# Fitting a minibinder to the loops and strands of a Streptomyces peptidase

How do you grip a protein surface where oily groups and polar groups sit side by side? Our site, on a peptidase from Streptomyces, mixes aromatic rings with hydroxyls, amides and loop backbone. Covering a ring is usually favorable, but covering a polar group takes away its water, and a binder has to offer something in return.

Here is the target, which may be a single domain of the enzyme: METYSVKRYPVAPGVRLNVRSGPGTHYGIVKVLPEGVNVPINCQTPGTWVSGPYGTSNLWDNIANGQYVADAYVRTGADGYVTVRCA

And here is our starting minibinder, 70 residues long: LKRAIRKYRRLLRKFRKGGMSRREARKMADKISKLMSYARSKEGKKYAALLKRLKRLYALVVKKYGIFPN

All the structures and binding effects that follow are computed, and none is measured.

In the starting model, the binder's second and third helices gather around W49, a tryptophan in a target loop. Helix 2 brings M36, S37 and R40, while helix 3 brings L51, K55 and Y58. Several also reach target T56. The binder ends in a loop whose last residue, N70, meets target Y73 and the strand residues L17, N18 and R20.

Each mutant is made from the best design so far, the incumbent, and compared with it. Edited positions always belong to the binder.

## The helices around target W49

We begin with M to L at position 36 and L to K at position 51. Predicted affinity decreases sharply, and we keep the starting design. Binder M36 lies against target W49 and T56, and binder L51 also leans on the tryptophan. The mutant cannot be placed on the target with confidence. A branched side chain may fit badly where methionine bends, or a charge may be unwelcome beside the ring, but we cannot separate the two.

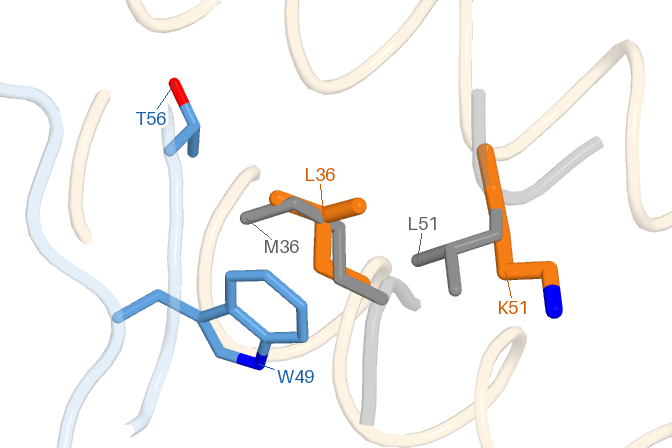
M to L at position 36 and L to K at position 51, with old side chains in gray, new ones in orange, and target W49 and T56 in blue. Throughout, dashed lines are the polar contacts of just the one model drawn; the text goes by what most predictions agree on, which may be fewer bonds.

Now take S to T at position 37 with F to N at position 68. This mutant ranks higher and becomes the incumbent. Threonine keeps the hydrogen bond that serine makes to target W49. In the binder's terminal loop, F68 has no lasting partner, whereas N68 rests on target S51 and hydrogen-bonds to its backbone. Binder N70 meanwhile loses its backbone bond to target R20. The new link to S51 is a plausible source of the gain, although neither edit is tested alone.

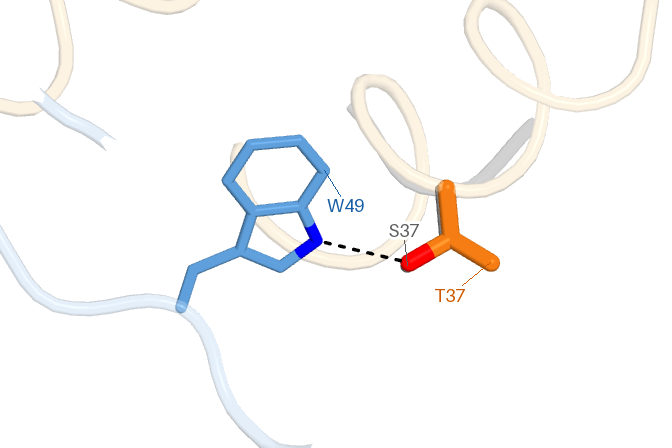
S to T at position 37, beside target W49.

Next comes R to Q at position 40, on helix 2. Predicted binding is stronger, so the glutamine is carried forward. Both side chains lie against target W49 and hydrogen-bond to target N58, which means the contacts do not explain the gain. Perhaps a shorter, neutral side chain does the same job while giving up less freedom and less hydration.

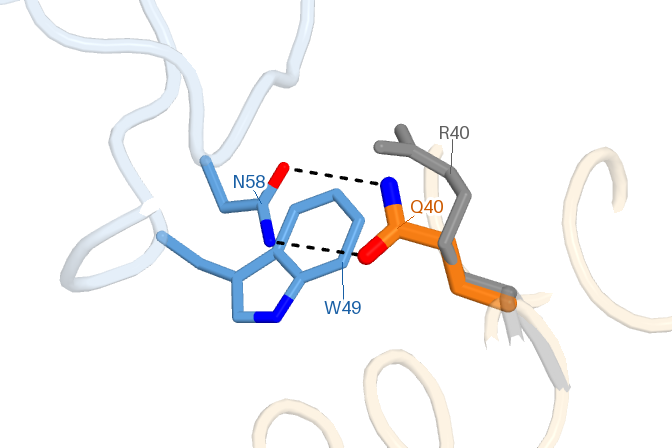
R to Q at position 40, with target W49 and N58.

What about T to W at position 37? The mutant ranks far lower, and threonine stays. The hydrogen bond from this position to target W49 disappears, and the new ring lies on target G47 and T48. Binder S33 and Q40 pick up bonds to W49, and Y58 reaches target V50. But binder M36 leaves target T56, K55 loses its backbone bond to that residue, and N68 loses its bond to target S51. The bulky ring seems to push the interface into a less favorable arrangement.

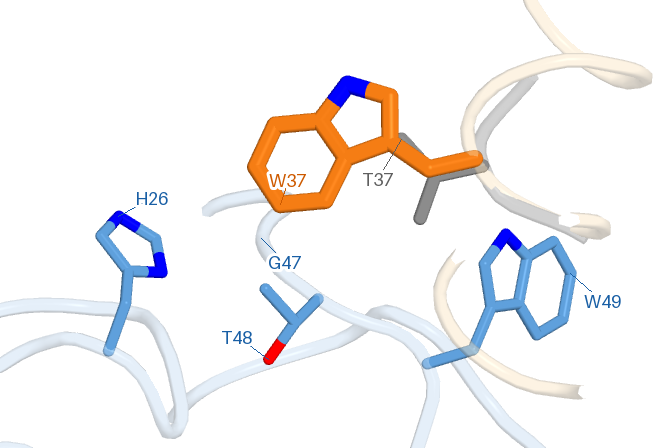
T to W at position 37 near target G47, T48 and W49, with the old binder laid onto the new pose.

We pair M to I at position 36 with A to N at position 59. Predicted binding is much weaker, and both edits are dropped. In the incumbent, M36 spans target W49 and T56, while A59, on helix 3, only grazes target S51 and T56. The mutant has no reliable bound structure to inspect. We may suspect the methionine again, since isoleucine is stiffer and branches near the backbone, but the asparagine could also be responsible.

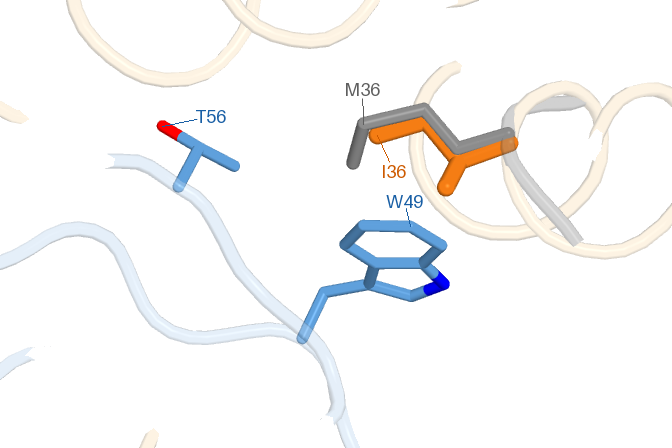
M to I at position 36 near target W49 and T56, with the mutant laid onto the earlier design's pose.

## Helix 3 and the neighboring tail

Consider Y to H at position 58 together with N to L at position 70. Predicted affinity decreases, so the incumbent stands. Binder Y58 bonds to the backbone of target W49 and covers S51 and T56. Histidine keeps T56 and bonds to S51 instead. At the tail, N70 bonds to target N18 and touches Y73, while leucine lies on L17 and Y73 and bonds to N18 through its own backbone. Binder A59 and V62 engage target S51 as N68 stops resting on it, and binder S33 reaches W49. New contacts, then, need not add up to a better design.

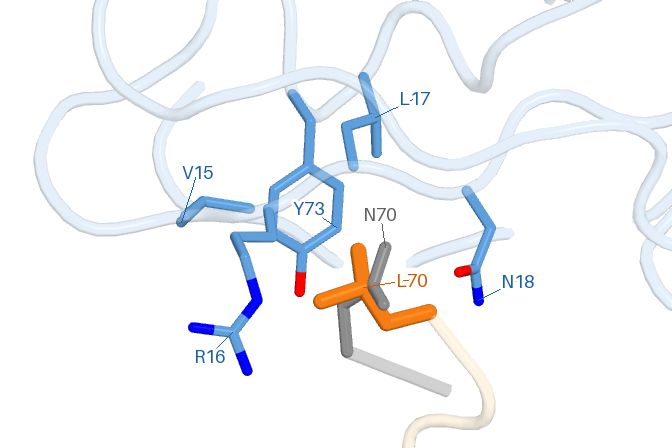
N to L at position 70, among target L17, N18 and Y73.

With K to Q at position 55, predicted affinity is essentially unchanged, and we keep lysine. Binder K55 lies along target W49 and T56, with its backbone bonded to T56. Glutamine preserves the T56 contacts and adds a bond to that residue's backbone, but gives up the tryptophan. Binder N70 also gains contact with target L17 and the backbone of N18. The gains and the loss may simply cancel.

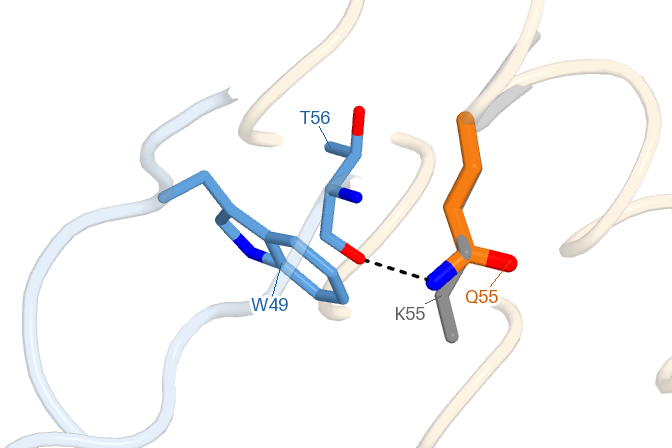
K to Q at position 55, beside target W49 and T56.

At the same spot, we try K to W at position 55. This one ranks far lower and is set aside. In place of lysine's fit against target W49 and T56, we get no trustworthy docking at all. Since glutamine is tolerated, loss of charge is an unlikely explanation. More probably, a broad, rigid ring does not fit where a slender chain does.

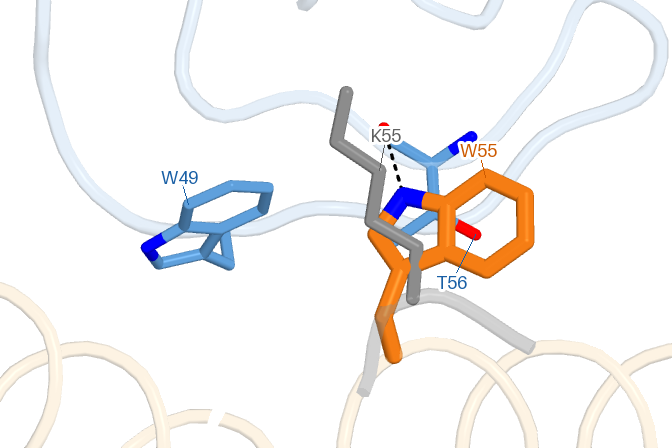
K to W at position 55, with target W49 and T56.

One helical turn along, we make A to Y at position 59. The ranking hardly moves, and alanine remains. Tyrosine, for all its size, only skims target S51 and T56, just as alanine does, which suggests that this position has room to spare. The tail adjusts: binder N70 gains contacts with target L17, N18 and R20, while N68 no longer rests on target S51, nor P69 on target T25.

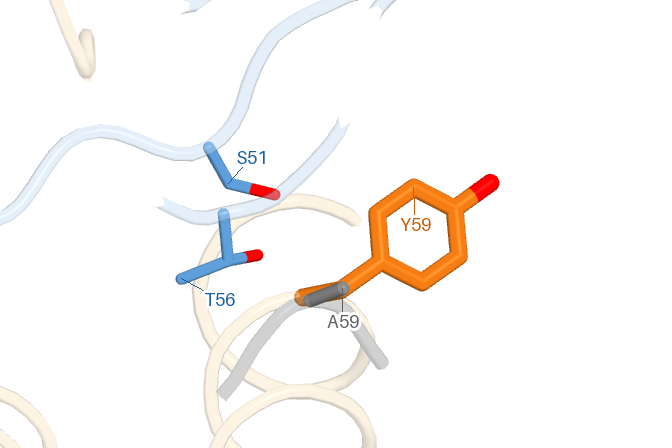
A to Y at position 59, near target S51 and T56.

Now combine K to R at position 55 with N to E at position 70. Predicted binding is about as strong as before, and neither edit is kept. Arginine holds on to target T56 but lets go of W49. Glutamate lies against target N18, V50 and Y73 without asparagine's hydrogen bond, and binder N68 eases off target S51. Both positions appear able to accommodate a flexible, charged side chain, at least in this pairing.

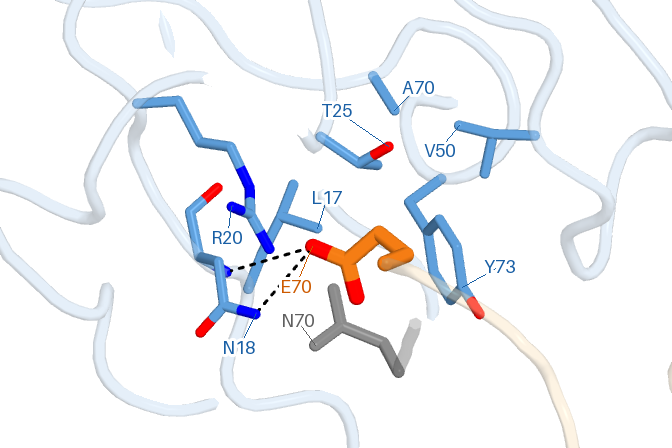
N to E at position 70 near target N18, V50 and Y73, with the old binder laid onto the new pose.

Our next mutant carries Y to L at position 58 and V to Y at position 62. There is a large decrease in predicted affinity, so we discard it. Leucine scarcely reaches target W49 and T56. The new Y62, replacing a valine that only brushes target S51, takes over the old tyrosine's contact with S51 and its bond to the W49 backbone. But it does not take over T56, and binder M36's contact and K55's backbone bond to that threonine are lost too. A loosened hold on T56 may be what costs so much.

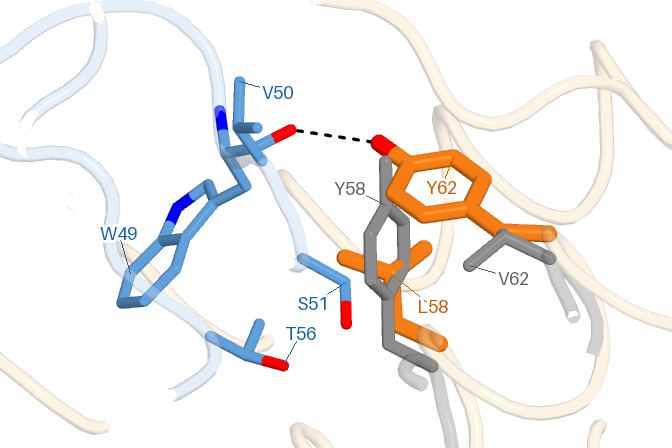
Y to L at position 58 and V to Y at position 62, with target W49, V50, S51 and T56.

Then we have Y to N at position 58, alone. It ranks level with the incumbent, which stays. The asparagine bonds to target S51 and still touches T56, though the bond to the W49 backbone is gone. In the tail, N68 leaves target S51 and P69 leaves T25, while N70 engages target L17 and N18 more closely. So position 58 need not be aromatic. Histidine makes the same contacts in a lower-ranking double mutant, however, so these contacts alone do not settle the outcome.

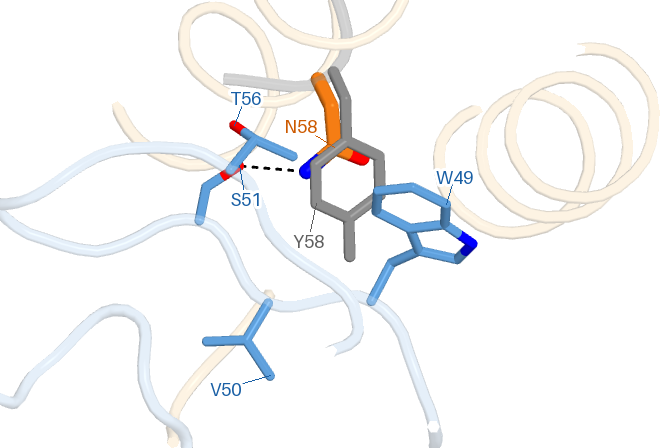
Y to N at position 58, among target W49, V50, S51 and T56.

Suppose we make K to R at position 55 and Y to F at position 58. Predicted affinity holds steady, and the incumbent is retained. Lacking the hydroxyl, phenylalanine cannot bond to the backbone of target W49, but it spreads across W49, V50, S51 and T56. Arginine trades the tryptophan contact for an added bond to the T56 backbone, and binder N70 reaches target L17. The tyrosine's hydrogen bond again looks replaceable.

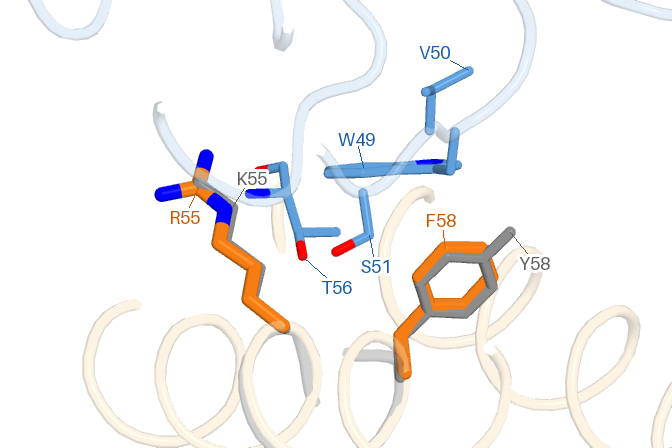
Y to F at position 58 and K to R at position 55, with target W49, V50, S51 and T56.

## Helix 2 and the terminal loop

Here we join M to Q at position 36 with N to F at position 70. Predicted binding is far weaker, and neither edit survives. The incumbent has M36 on target W49 and T56, and N70 on target N18 and Y73, but the mutant's placement is too uncertain to compare. A polar amide may be a poor substitute for methionine against a ring, though the phenylalanine could share the blame.

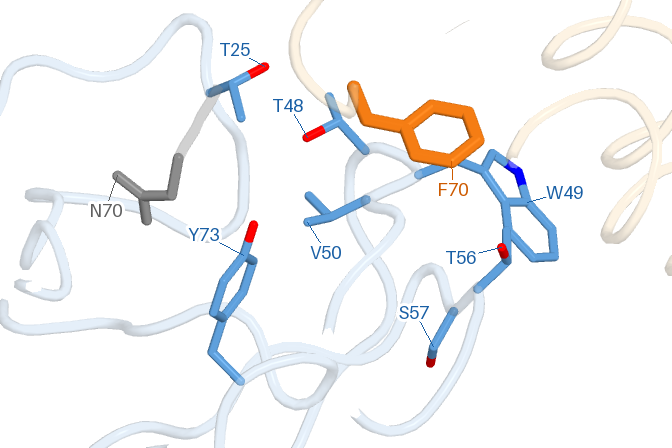
N to F at position 70, with target T25, V50 and Y73 among the residues drawn and the mutant laid onto the earlier design's pose.

Next are S to I at position 33 and N to Y at position 70. The mutant ranks about the same and is not adopted. On helix 2, serine hardly meets target W49, whereas isoleucine settles against it. Tyrosine covers target L17 and Y73 and bonds through its backbone to R20, giving up the bond to N18. Binder Y58 also loses its bond to the W49 backbone. Extra nonpolar contact may be offsetting the lost polar links.

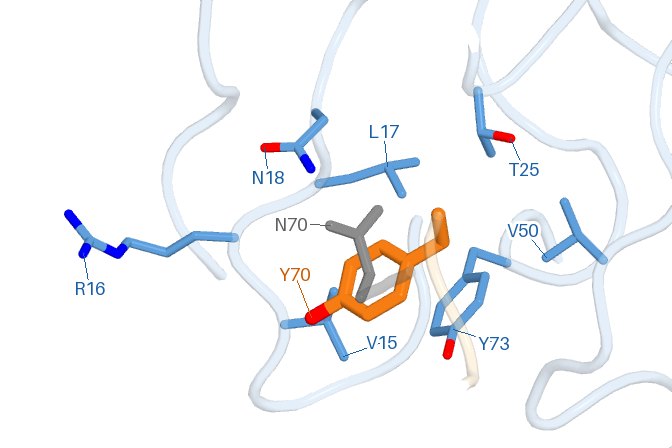
N to Y at position 70 near target L17, N18 and Y73, with the old binder laid onto the new pose.

Now we make S to E at position 33 and P to S at position 69. Predicted affinity increases, giving us a new incumbent. Glutamate reaches far enough to lie against target W49. Proline rests on target T25, while the serine replacing it only brushes R20, T25 and V50. Its neighbor N70, however, gains target L17 and a backbone bond to R20, and binder Y58 loses its bond to W49. Removing proline may let the tail settle better, or glutamate's cover of the ring may help, but the pair shares the credit.

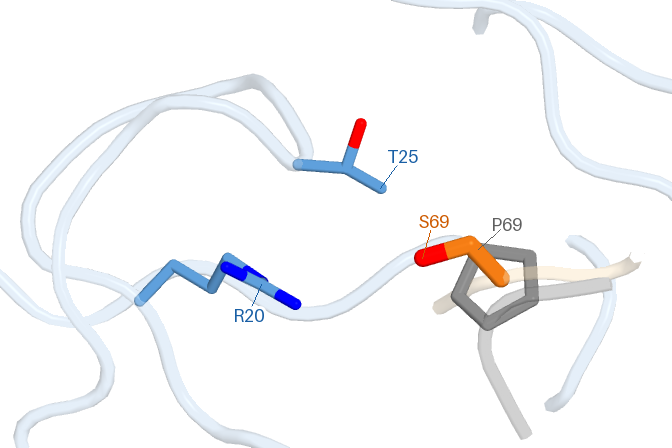
P to S at position 69, beside target R20 and T25.

From there, we try E to D at position 33 with N to I at position 70. This mutant ranks much lower, and the incumbent holds. Aspartate still touches target W49. Isoleucine keeps target Y73 and the backbone bond to R20, but loses L17 and the bond to N18. Binder L51 and Y58 regain contacts with W49, without rescuing the result. The tail's losses may matter, as may the shorter tether on the charge at position 33, though the contacts do not fully explain so large a drop.

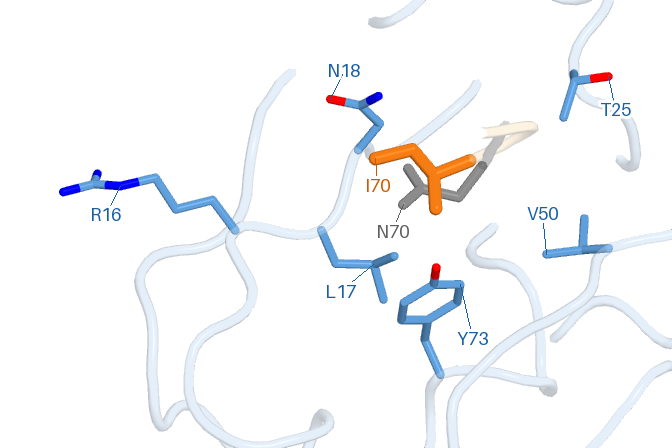
N to I at position 70, among target L17, N18 and Y73.

## The whole interface

The best design overall carries S to E at position 33, S to T at position 37, R to Q at position 40, F to N at position 68 and P to S at position 69. It ranks far higher than the start, and its interface is predicted with confidence.

Here is its sequence: LKRAIRKYRRLLRKFRKGGMSRREARKMADKIEKLMTYAQSKEGKKYAALLKRLKRLYALVVKKYGINSN

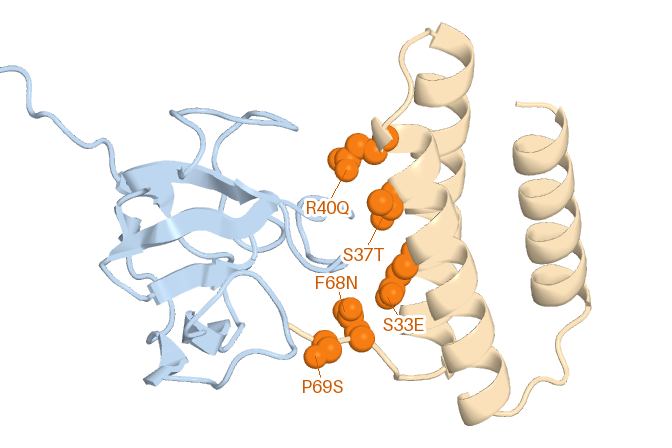
The final complex, with the target in pale blue, the binder in pale orange, and side chains that differ from the start as orange spheres.

So what does this target want? The predictions favor a binder that surrounds target W49 while staying close to T56. On helix 2, that means glutamate lying along the ring at position 33, a small hydrogen-bonding side chain at 37, and glutamine over arginine at 40, the only gain traced to a single edit. Methionine is the safe choice at 36, since every mutant replacing it ranks far lower, although each carries a second edit.

On helix 3, the predictions favor a slender, flexible side chain at 55 and one that keeps touching target T56 at 58, whether aromatic or not. In the tail, the preferred combination is asparagine at 68 for the backbone of target S51, serine at 69, and asparagine at 70 for target L17, N18, R20 and Y73, though position 70 accepts other residues in some pairings.

They argue against tryptophan at 37 or 55 and against moving the tyrosine from 58 to 62 with leucine left behind. Lysine at 51, asparagine at 59, and aspartate at 33 paired with isoleucine at 70 are also suspect, though none is tested alone. Around this tryptophan, the models favor modest, adaptable side chains over added bulk.